Reading a designed interface, one mutation at a time

The target is a BTB/POZ protein from Gigasporaceae, and the binder is a 64-residue miniprotein. All structures and outcomes here are computed; no laboratory affinity measurement backs them, so each verdict is a prediction.

Target sequence: MDELLEHVKNTVIKNEIDDEIIILNVGGVKFETTRKTLIAHPETTLGKLFDSKNSEALKPIHPNGNEYFIDRNGHAFYCILEYYRTGEVLWSDDIKSKEFPVSKHALELEIEYFKIPIHSEKRVARNLQQSVTVIDKFCDGLIRFINEAINRFVMKVNVTYRSYGALSGVSPFDNYENGKWFVEFEKQGHGLLSNEKIVSAIEKRLKNHFPSIKVTTERGIDYITLTMEDYLDMDSLVDNL
Starting binder sequence: PTLEEIMQMLEDSGGDEDKIDEVPRLLAQFMYDNDDDDYDDEIEKIMQELNKYGQVWIPFFLPQ

The binder meets the target along a strand, Lys156 to Arg162, and the loops beside it. Binder residues 55 to 60 form a strand that pairs with this edge through backbone hydrogen bonds, while Val56, Ile58 and Phe60 pack on target residues including Phe145, Val157 and Phe182. Two binder helices flank the strand. On helix 2, Asp21 forms a salt bridge with target Lys156, and Pro24 and Ala28 pack on Asn158 and Tyr223. On helix 3, Asp40 forms a salt bridge with Arg162, and Met47 packs on Leu167 and Val170.

Would ordering p.Gly54Asn give a better binder than the starting design? No, a worse one is predicted, so the start remains the best design so far. Gly54 sits in the loop before the binder's strand, sharing backbone hydrogen bonds with the target's Met155 and Lys156. Asn54 keeps those and adds packing on Met155, but Glu44 loses its hydrogen bond to the backbone of Ser168. Perhaps the added side chain crowds a tight turn; the contacts alone don't settle it.

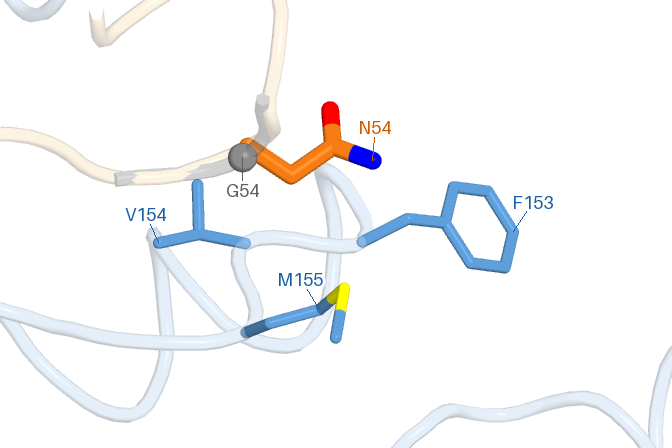
Close-up of p.Gly54Asn with target residues Phe153, Val154 and Met155; the old side chain is gray, the new one orange and the target blue. Throughout, dashed lines are the polar contacts of just the one model drawn; the text counts only contacts that most of the models share.

Would a variant carrying p.Met47Glu and p.Tyr53Trp outcompete the best design so far? Plausibly it would lose, and by a wide margin in the prediction; the start is kept. Both residues are on helix 3. Met47 packs on the target's Leu167 and Val170, whereas Tyr53 only grazes Met155. The variant's modelled placement is too uncertain for its new contacts to be read. Putting a charge where methionine meets two greasy residues is a likely problem, though the pair is tested together.

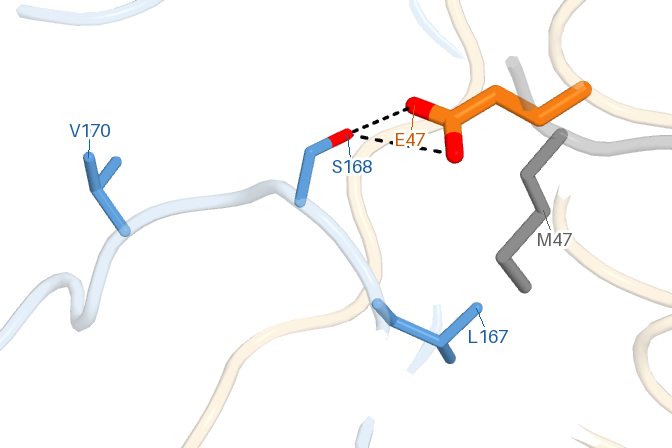
Close-up of p.Met47Glu with target residues Leu167, Ser168 and Val170.

Suppose we introduce p.Pro24Tyr, p.Gly54Trp and p.Ile58Asn together. What happens to binding? It is predicted to decrease sharply, and the best design so far is unchanged. Pro24 packs on Asn158, Gly54 bonds through its backbone to Met155 and Lys156, and Ile58 reaches Phe145, Val157, Val159 and Phe182. No dependable pose replaces these contacts. A polar asparagine is probably a poor substitute for isoleucine in that greasy pocket, but the blame can't be divided among three mutations.

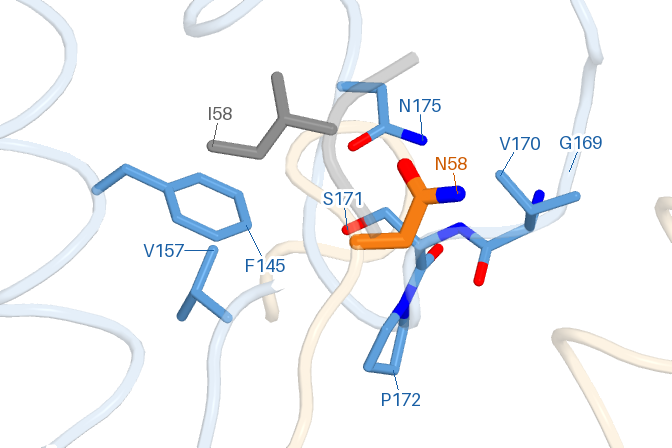
Close-up of p.Ile58Asn, the variant laid onto the earlier design's pose, with target residues Phe145, Val157, Gly169, Val170, Ser171, Pro172 and Asn175.

How do p.Asn34Trp and p.Tyr53Val affect this binder compared with the best design so far? The variant probably underperforms it, so neither mutation is carried forward. Asn34, in the loop between the helices, lightly touches the target's Arg162, and Tyr53 lightly touches Met155. Trp34 packs instead on Pro101, Val102 and Ser103, while Val53 has no lasting contact. Arg25 even gains a salt bridge with Glu218, and Asp35 a hydrogen bond to the backbone of Ser163. These gains don't explain the predicted loss.

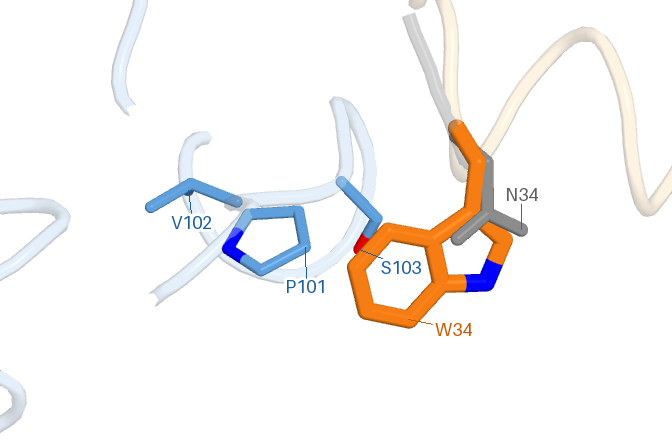
Close-up of p.Asn34Trp, the old binder laid onto the new pose, with target residues Pro101, Val102 and Ser103.

Is the variant with p.Glu17Arg and p.Gln29Asn better, worse or the same as the best design so far? About the same, by prediction, so the start stays in place. On helix 2, Glu17 lies near the target's Glu229, a pairing of like charges. Arg17 turns that into a salt bridge, and Asn29 forms a hydrogen bond with Glu218 where Gln29 merely brushed Ile221. Yet Met31 stops packing on Thr160, which may offset part of the gain.

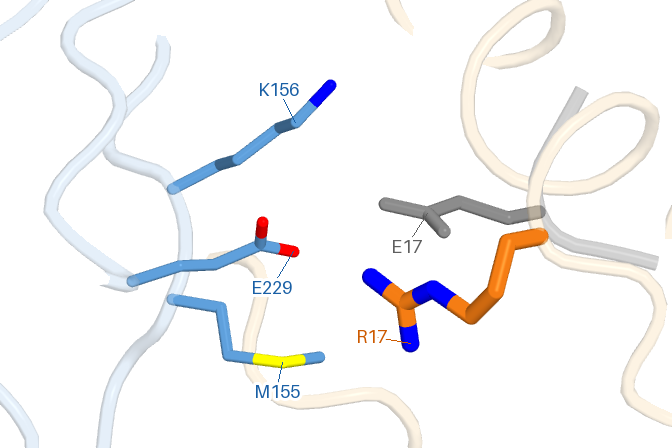
Close-up of p.Glu17Arg with target residues Met155, Lys156 and Glu229.

In which direction do p.Arg25Val, p.Val56Ile and p.Pro59Ile shift affinity for the target? Upward, according to the prediction, and this variant becomes the best design so far. Val25, on helix 2, packs on Glu218, which Arg25 only touched. Ile56 keeps its strand pairing and its packing on Val154 and Val157, but loses Phe145 and Pro172. Ile59 packs on Arg162 and pairs with Val170 through the backbone, where Pro59 made only slight contact. One plausible reason is that isoleucine, unlike proline, has a backbone NH to offer a strand. The three mutations arrive together, so none earns the credit alone.

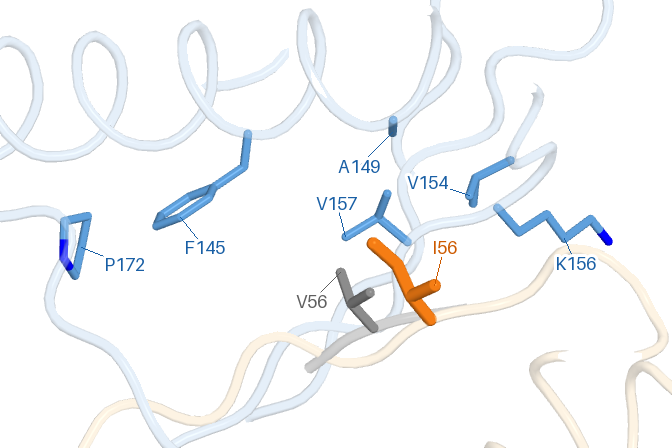
Close-up of p.Val56Ile with target residues Phe145, Ala149, Val154, Lys156, Val157 and Pro172.

Would ordering p.Asp40Glu, p.Gln55Phe and p.Ile58Leu give a better binder than this new best? No, a much worse one is predicted, and the best design so far holds. Asp40 has a salt bridge with Arg162 and hydrogen bonds to the backbone of Ala166 and Leu167. Gln55 packs on Lys156 and hydrogen-bonds with Asn158, and Ile58 packs on Phe145 and Val157. The variant has no trustworthy pose. Phenylalanine can't replace glutamine's side-chain hydrogen bond, a possible cost, but the mutations aren't separated.

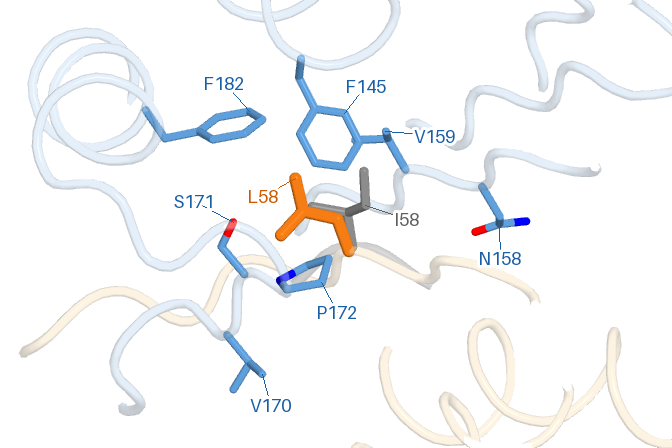
Close-up of p.Ile58Leu with target residues Phe145, Asn158, Val159, Val170, Ser171, Pro172 and Phe182.

Would a variant with p.Pro24Val, p.Glu44Met and p.Pro63Val outcompete the best design so far? Plausibly it would lose, and the prediction leaves the best unchanged. Val24 still packs on Asn158 and Tyr223, as Pro24 does. Met44 gains packing on Leu167 and Val170. Val63 leaves Gly179 and Val183 for Ser163, which it also meets through a backbone hydrogen bond. Meanwhile Ile59 loses its backbone bond with Val170, and Phe60 loses packing on Val170 and Pro172. Those losses nearby may outweigh the new contacts.

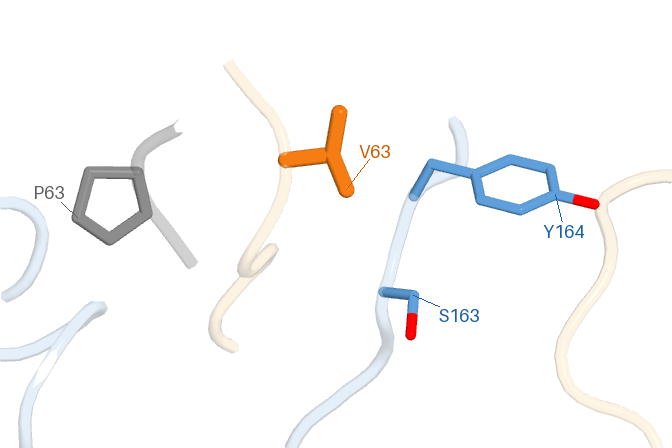
Close-up of p.Pro63Val, the old binder laid onto the new pose, with target residues Ser163 and Tyr164.

Now take p.Glu17His, p.Pro24Phe and p.Ala28Trp, all on helix 2. What happens to binding? A large decrease is predicted, and the best design so far stands. Glu17 is near Glu229, Pro24 packs on Asn158 and Tyr223, and Ala28 packs on Tyr223. No reliable new contacts can be read. Two large aromatic rings replacing small side chains probably crowd this face of the helix, though the test doesn't show which mutation matters most.

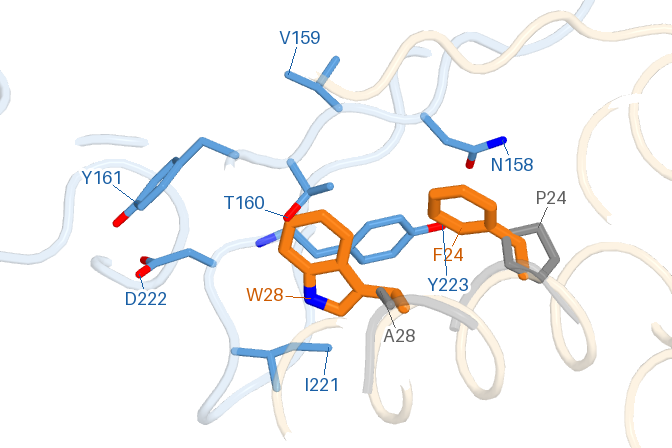
Close-up of p.Ala28Trp and p.Pro24Phe, the variant laid onto the earlier design's pose, with target residues Asn158, Val159, Thr160, Tyr161, Ile221, Asp222 and Tyr223.

How do p.Pro24Leu and p.Leu62Ile compare with the best design so far? The variant probably underperforms it by a large margin, so nothing changes. Leu24 keeps Asn158 but loses Tyr223. In the loop after the strand, Ile62 keeps its backbone pairing with Arg162 and its contact with Phe182, trading Tyr161 for Pro172 and Phe173. Ile56 also stops packing on Val157. Lost packing may contribute, but the pair leaves the main cause open.

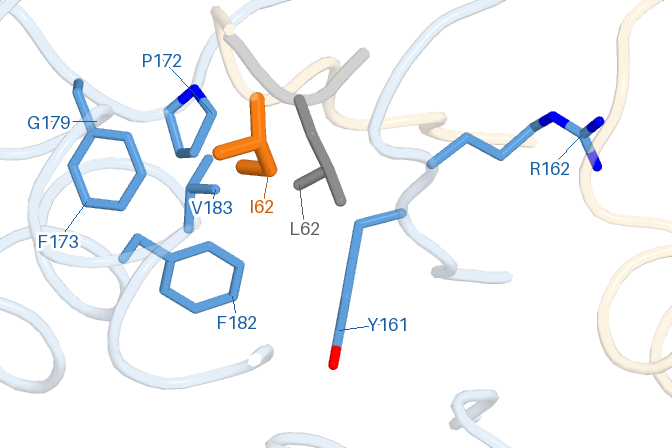
Close-up of p.Leu62Ile with target residues Tyr161, Arg162, Pro172, Phe173, Gly179, Phe182 and Val183.

Is p.Leu62Ala better, worse or the same as the best design so far? Better, by prediction, and it becomes the new best. Ala62 keeps the backbone pairing with Arg162 and the packing on Tyr161, swapping Phe182 for His190. Elsewhere Met47 regains Leu167 and Ile56 regains Phe145, while Ile59 and Phe60 give up contacts around Val170. This mutation is tested alone, so the gain is its own; a smaller side chain may let neighbouring residues settle better.

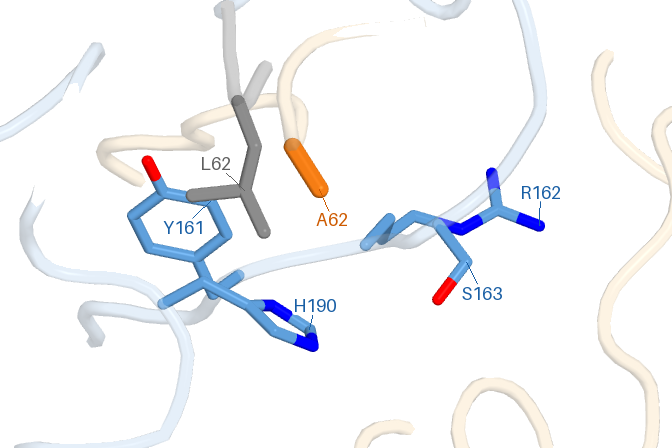
Close-up of p.Leu62Ala, the old binder laid onto the new pose, with target residues Tyr161, Arg162, Ser163 and His190.

In which direction do p.Ile56Val and p.Phe61Leu shift affinity? Upward again, the prediction says, and both are carried forward. Val56 restores the starting residue, keeping the strand pairing and the packing on Phe145, Val154, Val157 and Pro172 while losing Phe173. Leu61 keeps Arg162, Tyr164, Gly165 and Ala166 but releases Leu167. Ile58 gains packing on Phe182, and Ile59 on Ser168. Slimmer greasy side chains may fit this edge more comfortably, though the two effects can't be told apart.

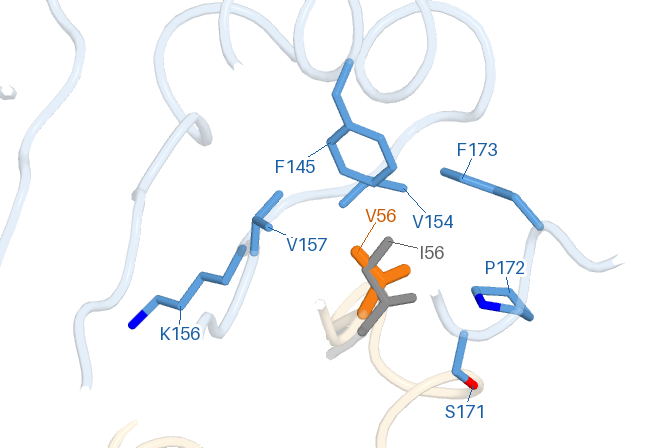
Close-up of p.Ile56Val with target residues Phe145, Val154, Lys156, Val157, Ser171, Pro172 and Phe173.

Would ordering p.Pro24Ile, on its own, give a better binder than that? No, a far worse one is predicted, and the best design so far remains. Ile24 still packs on Asn158 and even adds Tyr223. However, Asp37 loses Gly165, Glu44 loses Leu167 and Val56 loses Val157. The local contacts don't explain so large a drop; the bulkier side chain may disturb how the helix sits.

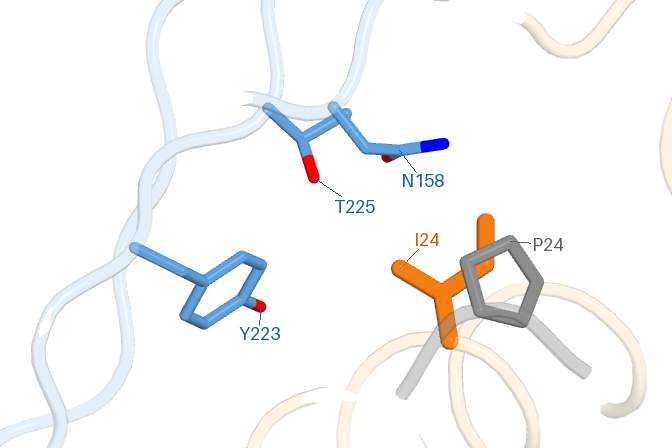
Close-up of p.Pro24Ile with target residues Asn158, Tyr223 and Thr225.

Would a variant with p.Glu17Asp, p.Asp35Gly and p.Phe60Tyr outcompete the best design so far? Plausibly it would lose, and heavily by prediction, so it is set aside. Asp17 has no steady target contact, and Gly35 only skims Ser163 and Tyr164, where Asp35 packed on Tyr164. Tyr60 keeps its strand pairing and gains a hydrogen bond with Asp222, but loses Phe138, Phe182 and Phe185. Swapping a greasy ring for one with a polar hydroxyl may cost more there than it brings, though three mutations share the result.

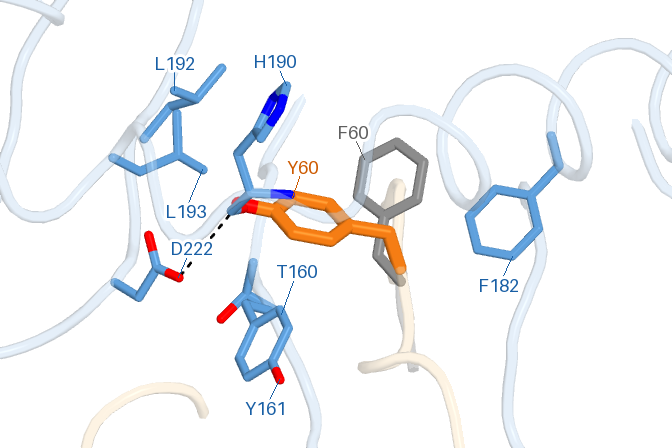
Close-up of p.Phe60Tyr with target residues Thr160, Tyr161, Phe182, His190, Leu192, Leu193 and Asp222.

And if we introduce p.Asp35Phe with p.Ala62Asp, what happens to binding? It is predicted to decrease, so the best design so far is kept. Phe35 shifts its packing from Tyr164 to Ser163. Asp62 retains Tyr161 and the backbone pairing with Arg162, and adds Ser163. Met47 loses Leu167, and Ile58 loses Phe182. That lost greasy packing may matter, but the contacts don't show which mutation causes it.

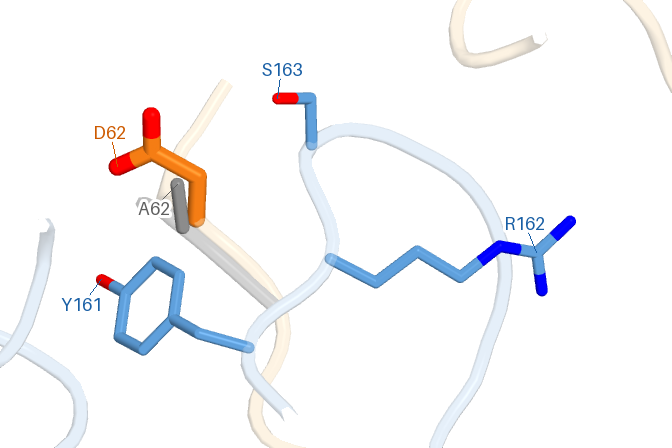
Close-up of p.Ala62Asp with target residues Tyr161, Arg162 and Ser163.

The overall best is therefore the variant that gained p.Ile56Val and p.Phe61Leu. It differs from the start by Val25, Ile59, Leu61 and Ala62, and is predicted to bind far better.

Final binder sequence: PTLEEIMQMLEDSGGDEDKIDEVPVLLAQFMYDNDDDDYDDEIEKIMQELNKYGQVWIIFLAPQ

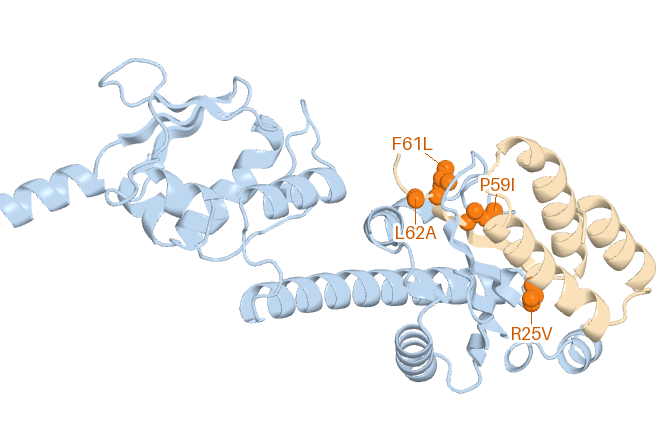
The whole final complex, with the target pale blue, the binder pale orange and the side chains that differ from the start shown as orange spheres.

What does this target want from a binder? The predictions favor a strand that pairs with target residues 156 to 162 and carries greasy side chains: valine at 56, isoleucine at 58 and 59, phenylalanine at 60 and leucine at 61. Isoleucine at 56 also appears in an improved design, so that position tolerates either. At 62, small alanine is the clearest choice, since it wins alone.

On helix 2, keep Pro24: all five replacements lose, and isoleucine does so alone. Keep Ala28 small and Val25 greasy, with less certainty, as both were tested in company. Reversing the charge at 17 brings no predicted gain, despite a new salt bridge. On helix 3, the predictions favor keeping Met47 greasy and Asp40 facing Arg162, again from combined tests. Gly54 is best left alone: asparagine there loses by itself. Above all, avoid judging a mutation by the contacts it adds, because several variants here gain contacts and are still predicted to bind worse.